# Designing a minibinder against a Streptomyces Mtc1 family protein

The target is an Mtc1 family protein from Streptomyces.

Target sequence: MAWTWRFETADGSETTPAVTPEEFTTQGDAESWIGEYWKELLEGGTERVKLSDDSGTELYAMSLREALDA

Starting binder sequence: SRRYYLLVKADGLIYYFEIAADKNVEVVLFRVEGAEPVVRVDEDFDIELDDELIEKLVSKVKDEKTREEVRELIRKFAEKRRNQ

This is the structural model for those sequences.
């Protein structure tokens, strides 16, 4: 019952994030955590994040390096 | 300062709306693979999504076609919350 983030460098290799999350009990909390910390994660070397559910199924991935201004 | 997050996934992008207590809105977009259209909020999201706030959020989406999609997604989400 936990959503988790995998933190990656640009080439897809796993990296240790500058801010270590706890496990999240809802997808919304996992996603809001990225909204709060994405700049610190990027500065610390994380360039992609992949969300997985409690079965280990990858739900989606997104690039922090390509963050766009609206 | 208390901040609220509302996410809208549409058209291959995730819109991360950051809403301040005074209802000032900022947004950042990320390119995303594999996401379906959805509106999601964090567990602490307890502010009312009234028409004024919805229009502030929607006004941050510059592409007109995507803006209308985002408006509909947020409006449906807000209606669902009022009925709970």

All structures and effects on binding described here are computed predictions, and none has been measured.

## Y5R

What is the verdict on Y5R in the binder? Predicted binding shows no real change from the starting design. Tyr5, on the binder's first strand, rests against the target's helix residues Ser32, Gly35 and Glu36. Arginine still reaches Ser32 and Glu36 but leaves Gly35, and it forms no salt bridge with Glu36 despite their opposite charges. The substitution is not kept.

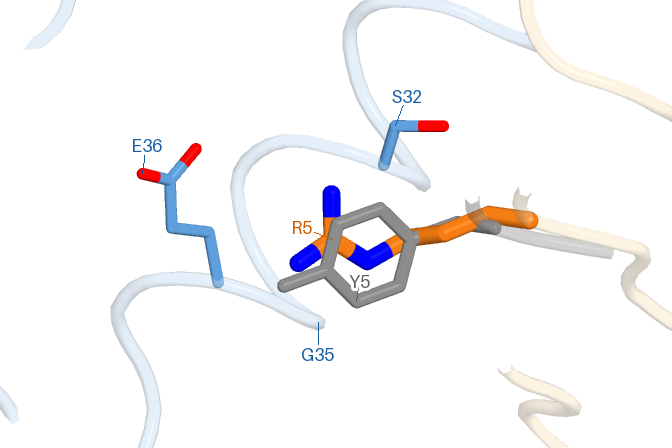
Y5R, with the old side chain in gray, the new one in orange and target residues Ser32, Gly35 and Glu36 in blue. Only one of the repeated predictions is pictured each time, with dashes for its possible hydrogen bonds; some don't hold up in repeat predictions, and the text doesn't count them.

## Y5K

Is Y5K a good idea or a bad one? Neither, really, as modelled binding holds steady. Where the binder's tyrosine covers target Ser32, Gly35 and Glu36, lysine only grazes Glu36. Since both arginine and lysine are tolerated, the ring at position 5 seems dispensable in this setting. The starting design remains the best so far.

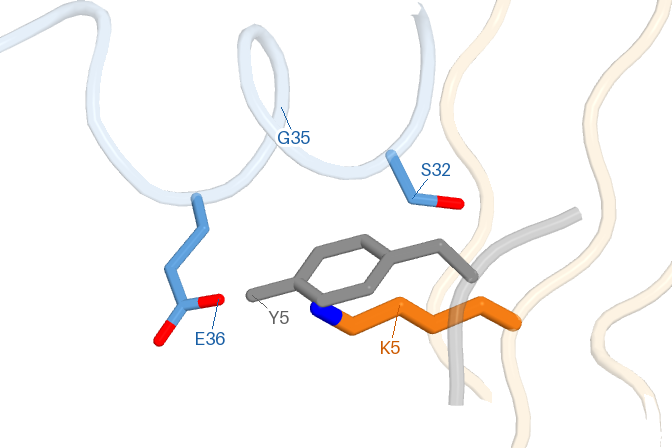
Y5K beside target residues Ser32, Gly35 and Glu36.

## V27Y and F30W

What happens when the binder carries V27Y and F30W? Binding is predicted to weaken. Both sit on the binder's third strand, where Val27 touches target Ala70 and Phe30 nestles among target Trp38, Met62, Leu64 and Ala67. The new design cannot be placed reliably on the target, so its contacts are unknown. The larger side chains may crowd the interface, but neither can be blamed alone, and both are dropped.

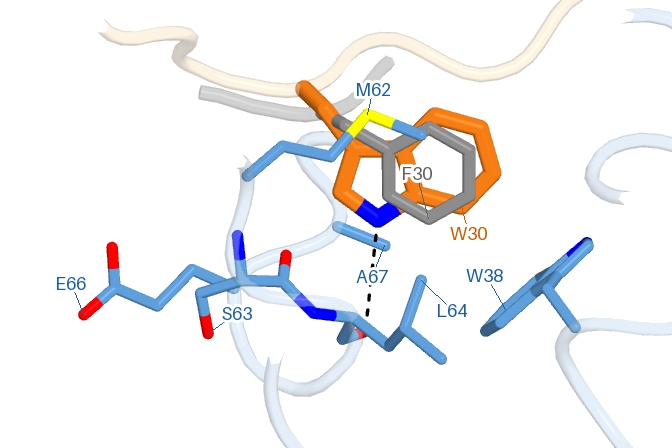
F30W with target residues Trp38, Met62, Leu64 and Ala67.

## F30L and E43D

How does binding fare with F30L and E43D? It is predicted to stay about the same. Leucine at binder position 30 loses target Trp38 but keeps Met62, Leu64 and Ala67, so it may fill enough of this hydrophobic patch. In a binder loop, Asp43 loses the backbone hydrogen bond that Glu43 makes to target Asp29, and still holds a negative charge near it. Elsewhere, binder Lys9 gains a hydrogen bond to target Tyr60. The starting design stays in place.

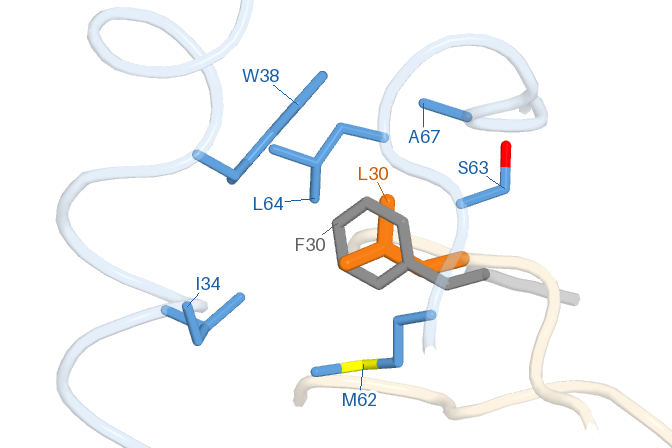
F30L among target residues Ile34, Trp38, Met62, Leu64 and Ala67.

## G34W and V41H

Are G34W and V41H a good idea for binding? A bad one, as predicted affinity drops. Both are binder loop positions at the fringe of the interface, with Gly34 brushing target Leu59 and Tyr60, and Val41 brushing target Gly28. No dependable arrangement emerges for the new complex, so contacts cannot explain the loss. The loops may need glycine's flexibility or lack room for rings. Neither substitution is kept.

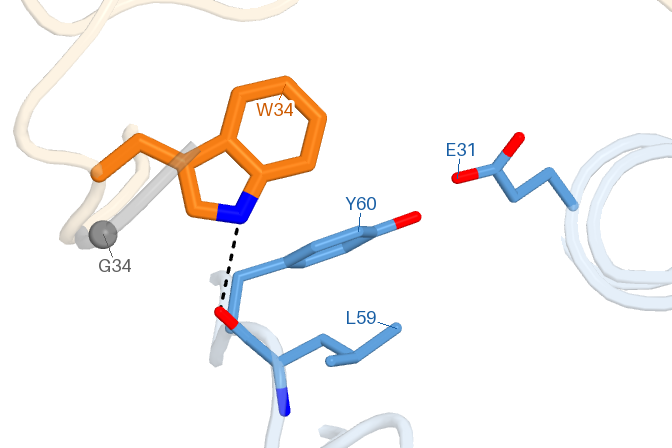
G34W near target residues Glu31, Leu59 and Tyr60.

## E43R

What does E43R do to binding? The prediction stays level. The binder's Glu43 puts a negative charge beside target Asp29, and arginine turns that pairing into a salt bridge while keeping the backbone hydrogen bond. The chemistry looks more attractive, yet brings no clear benefit, perhaps because water screens charges around this loop. The starting design is still the best so far.

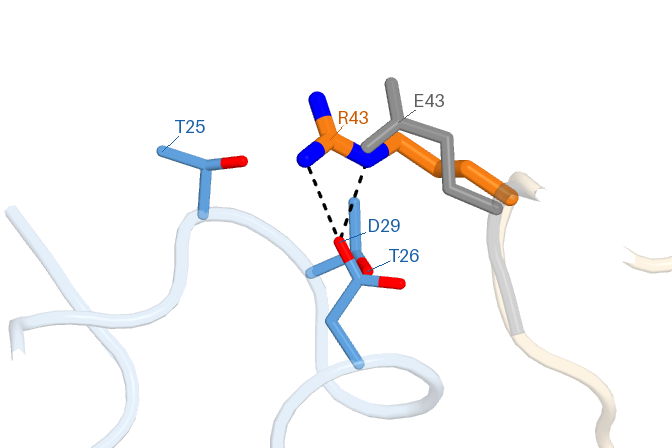
E43R beside target residues Thr25, Thr26 and Asp29.

## Y16K and K60W

What is the verdict on Y16K with K60W? Predicted binding is far weaker. Tyr16, on the binder's second strand, lies against target Glu31, Ile34, Gly35 and Met62 and hydrogen-bonds to the Glu31 backbone. Lys60, in the binder's first helix, hardly reaches target Ala70. The new complex is too uncertain to read. A charge in place of a well-packed ring is a plausible cause, though the pair does not isolate it. Both are discarded.

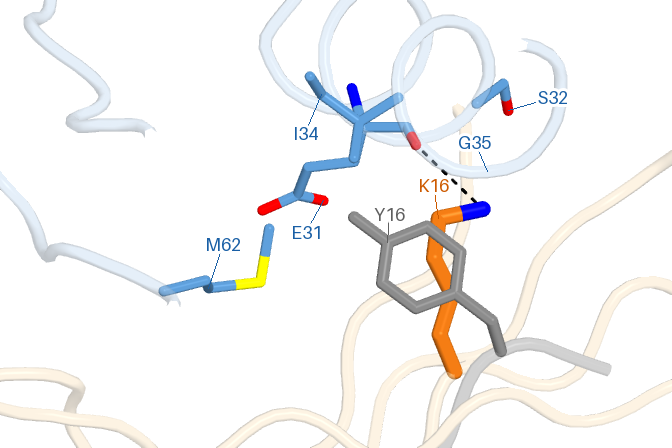
Y16K with target residues Glu31, Ser32, Ile34, Gly35 and Met62.

## F30W and E33I

Is it a good idea to combine F30W with E33I? No, binding is expected to drop. Beforehand, binder Phe30 fills the patch around target Trp38 and Met62, while binder Glu33 pairs its backbone with target Ala61. Afterwards there is no trustworthy placement to inspect. Tryptophan at position 30 again accompanies a loss, hinting that it is too bulky, although E33I may contribute. The pair is set aside.

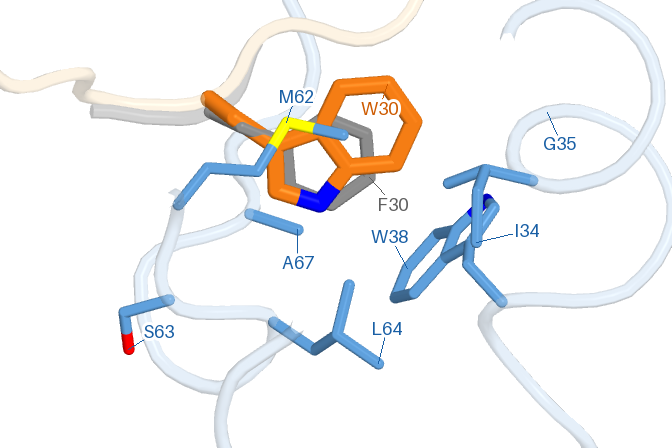
F30W among target residues Ile34, Gly35, Trp38, Met62 and Leu64.

## Y16F and D42P

What happens when the binder carries Y16F and D42P? Predicted binding improves greatly. Without the hydroxyl, binder Phe16 gives up the hydrogen bond to the target's Glu31 backbone, but its ring still meets Glu31, Ile34, Gly35 and Met62. Binder Pro42 keeps the contact with target Ser32 and adds Asp29, and the charge on binder Glu43 no longer sits close to that aspartate.

A plain ring may suit the largely nonpolar patch, while proline may steady the loop and removes a negative charge near an acidic surface. The credit cannot be divided. Both substitutions go forward in the best design so far.

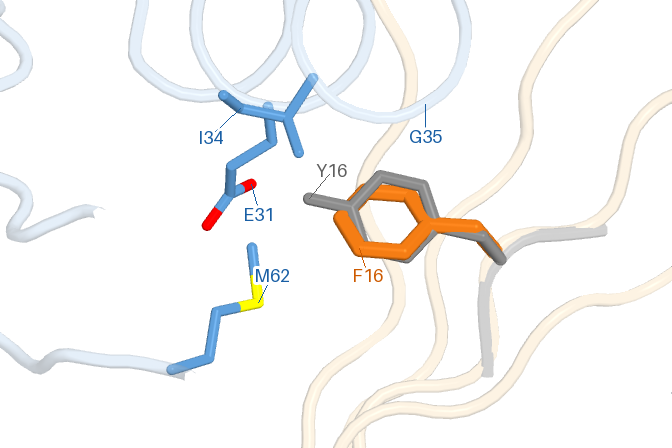
Y16F against target residues Glu31, Ile34, Gly35 and Met62.

## L29A

Where does L29A leave binding? It is predicted to be far stronger than in the best design so far. On the binder's third strand, alanine loses leucine's packing against target Leu68 but preserves the backbone hydrogen bond to it. Binder Lys62 now settles against target Ala70 and pairs with its backbone. A smaller side chain may let the end of the target chain lie more comfortably along the binder. L29A is carried forward with Y16F and D42P.

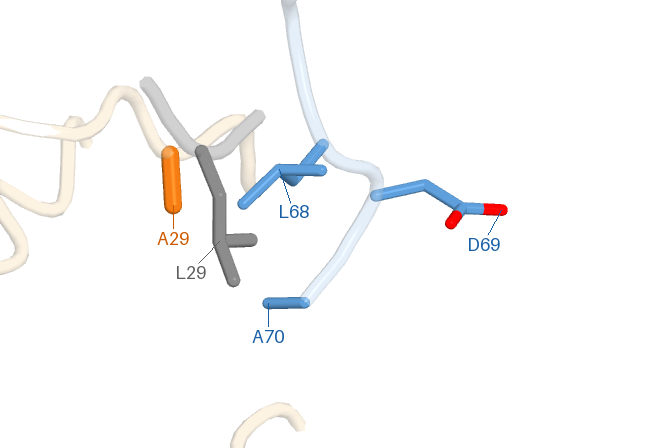
L29A beside target residues Leu68, Asp69 and Ala70.

## F30V

Is F30V a good idea or a bad one? A bad one, with a steep fall in predicted affinity. Valine retains target Met62 and Ala67 but loses the ring's contacts with Trp38, Ser63 and Leu64. Leucine, tolerated earlier alongside E43D, also misses Trp38 but still reaches Leu64. This suggests that the position needs reach as well as hydrophobicity, and that valine is too short. The binder keeps Phe30.

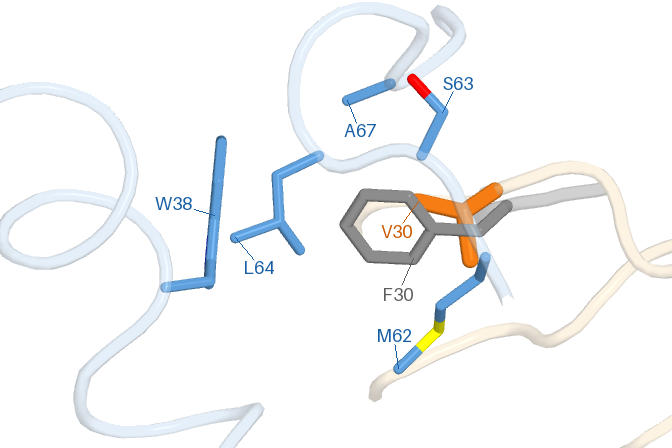
F30V with target residues Trp38, Met62, Ser63, Leu64 and Ala67.

## F16K and R40Y

What becomes of binding with F16K and R40Y? It deteriorates sharply in the prediction. Binder Lys16 touches only target Gly35, giving up Glu31, Ile34 and Met62. On the binder's fourth strand, Tyr40 trades arginine's contact with target Gln27 and salt bridge with Glu31 for packing and a hydrogen bond at the Gly28 backbone. Either change could matter, but lysine at position 16 again appears in a large loss, consistent with a need for nonpolar packing there. Neither is kept.

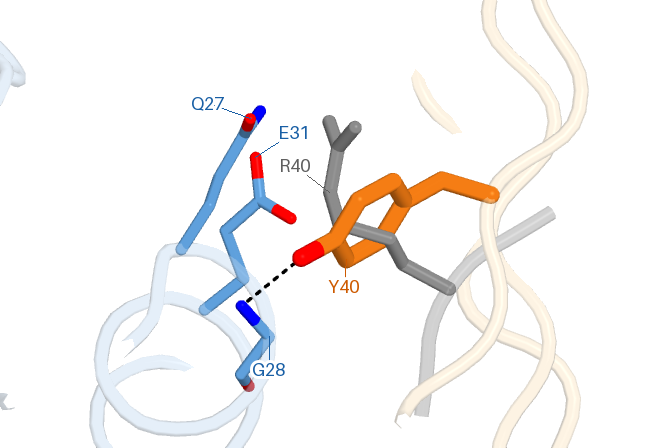
R40Y near target residues Gln27, Gly28 and Glu31.

## Y15F and R40Q

What is the verdict on Y15F with R40Q? It is favorable, with stronger predicted binding. Binder Phe15, on the second strand, touches target Ala70 just as tyrosine does. Binder Gln40 loses the salt bridge with target Glu31, but hydrogen-bonds to Gln27 and lies against both Gln27 and Gly28. Elsewhere, binder Glu33 gains a salt bridge with target Arg48, and binder Ala35 meets target Tyr60.

A shorter, neutral polar side chain may fit this end of the target helix well, though the substitutions are not tested separately. Both join the best design so far.

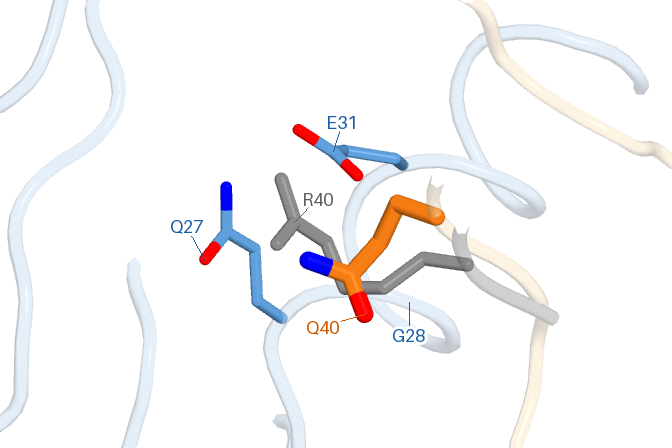
R40Q near target residues Gln27, Gly28 and Glu31.

## F16Q and E33Q

Are F16Q and E33Q a good move? No, computed affinity falls a long way. Binder Gln16 keeps target Gly35 but loses the hydrophobic Ile34 and Met62, much as lysine does. Binder Gln33 holds its backbone bond to target Ala61 but, being neutral, cannot form the salt bridge with Arg48. Lost packing and lost charge pairing may both contribute, and the design is not carried forward.

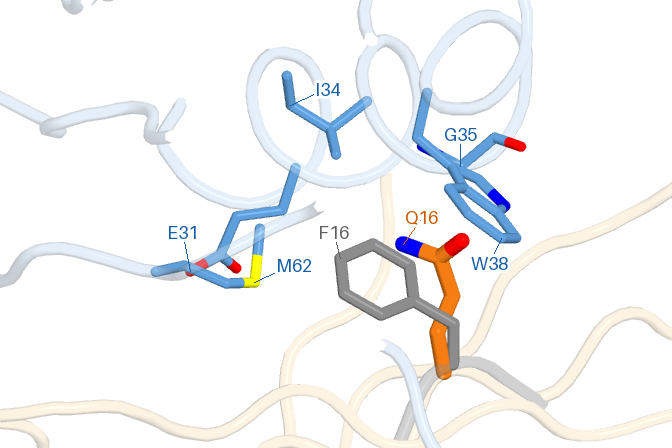
F16Q with target residues Glu31, Ile34, Gly35, Trp38 and Met62.

## I14V and F30Y

What happens when the binder carries I14V and F30Y? Binding is predicted to become far weaker. In the best design so far, binder Ile14 on the second strand touches target Met62, and binder Phe30 contacts target Trp38 and the stretch from Met62 to Glu66. The variant has no reliable bound structure. Valine may trim useful packing, or tyrosine's hydroxyl may be unwelcome in a nonpolar site. Both substitutions are dropped.

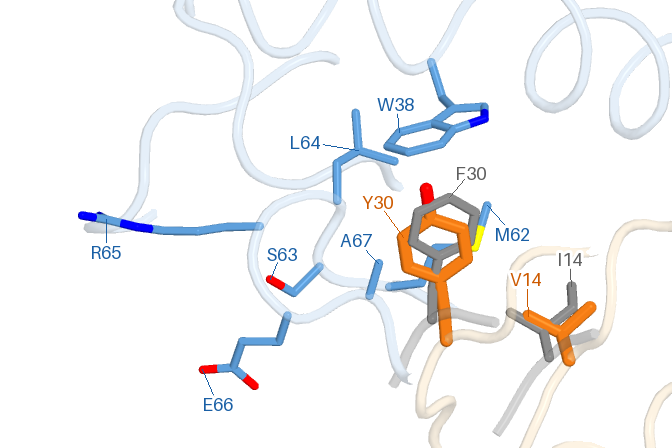
F30Y and I14V with target Trp38 and the target stretch from Met62 to Ala67.

## F15G and V28W

How do F15G and V28W turn out? Very unfavorably, with much weaker modelled binding. Binder Gly15 loses the ring's contact with target Ala70 and makes no lasting replacement. Binder Trp28, on the third strand, still meets target Trp38 but loses valine's contact with Glu66. Glycine also tends to destabilize strands, so part of the cost may lie in the binder's own fold. The best design so far is unchanged.

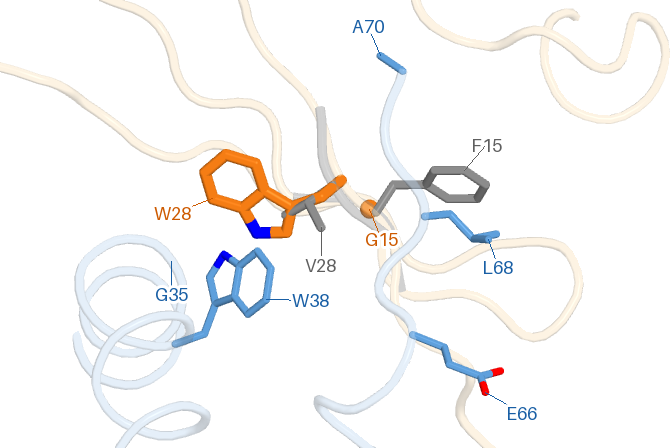
V28W and F15G with target residues Gly35, Trp38, Glu66, Leu68 and Ala70.

## F30Y and A35W

Is F30Y with A35W a good idea or a bad one? A bad one, as predicted binding drops sharply. Binder Tyr30 contacts target Met62, Leu64 and Ala67, but loses Trp38, Ser63, Arg65 and Glu66. In the binder's loop, Trp35 gives up alanine's contact with target Tyr60 and finds no stable partner. Both designs with Tyr30 fare poorly, which points toward the hydroxyl, although each includes another substitution. This pair is also left behind.

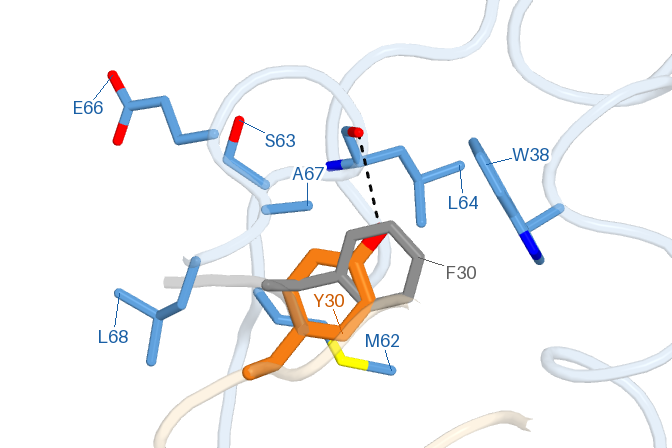
F30Y among target residues Trp38, Met62, Leu64, Glu66 and Ala67.

## V61I

What does V61I do to binding? It is expected to weaken it. This binder loop residue only skims target Ala70, whether it is valine or isoleucine, so the contacts do not explain the result. The binder keeps Val61.

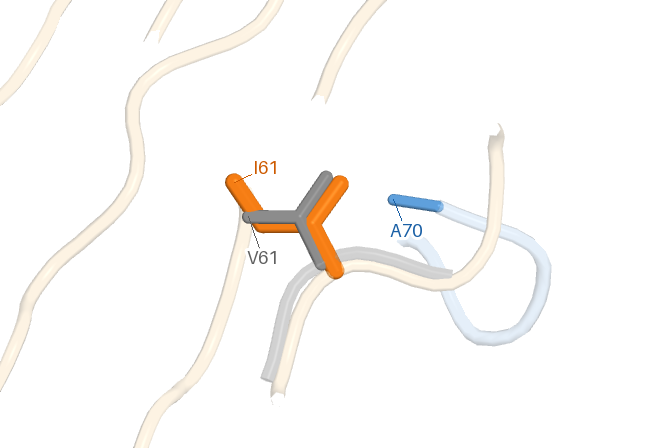
V61I beside target residue Ala70.

## F30Q and R31F

What is the verdict on F30Q with R31F? Predicted binding is far weaker. Before the change, binder Phe30 fills the hydrophobic patch, while binder Arg31 pairs its backbone with target Ser63 and leans on Ala67. The altered binder cannot be positioned with confidence. Polar glutamine seems a poor match for target Trp38, Met62 and Leu64, but R31F may share the responsibility. Neither is adopted.

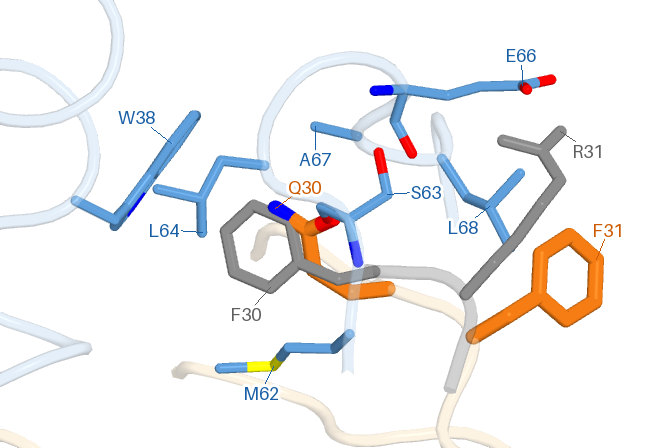
F30Q and R31F with target residues Trp38, Met62, Ser63, Leu64 and Ala67.

## What this target wants from a binder

The best design overall carries Y15F, Y16F, L29A, R40Q and D42P. It is predicted to bind far better than the starting design, and its interface is modelled with confidence.

Final binder sequence: SRRYYLLVKADGLIFFFEIAADKNVEVVAFRVEGAEPVVQVPEDFDIELDDELIEKLVSKVKDEKTREEVRELIRKFAEKRRNQ

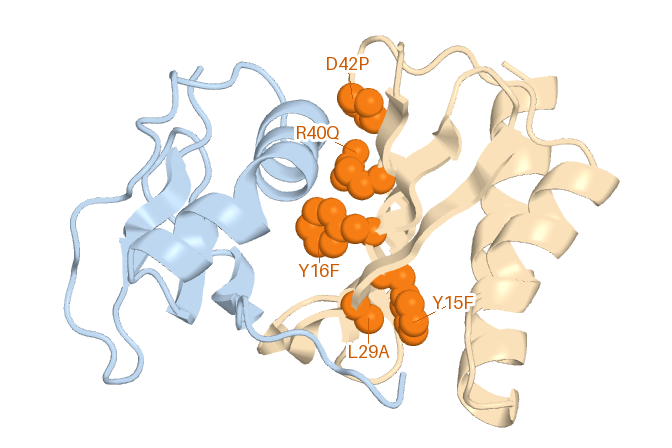
The whole final complex, with the target in pale blue, the binder in pale orange and the side chains that differ from the start as orange spheres.

The predictions favor a binder whose third strand runs along the target backbone, with binder Ala29, Arg31 and Glu33 hydrogen-bonded to target Ala67, Ser63 and Ala61, respectively. Hydrophobic rings appear to anchor this pairing. Binder Phe16 covers target Ile34, Gly35 and Met62, and binder Phe30 sits among target Trp38, Met62 and Leu64. Leucine at position 30 also appears tolerable in the starting background.

Around that core, the clearest single preference is for alanine over leucine at binder position 29. The favored design also has Phe15 against target Ala70, neutral Gln40 bonded to target Gln27, and proline at loop position 42, each of which arrives as part of a pair. Binder Lys9 and Glu33 offer complementary charges to target Glu31 and Arg48, whereas adding positive charge at binder position 5 or 43 brings no predicted gain.

The predictions argue most directly against shrinking binder Phe30 to valine or enlarging Val61 to isoleucine. Paired substitutions also caution against lysine or glutamine at position 16, against tryptophan, tyrosine or glutamine at 30, against glycine at 15, and against tryptophan at 28, 34 or 35.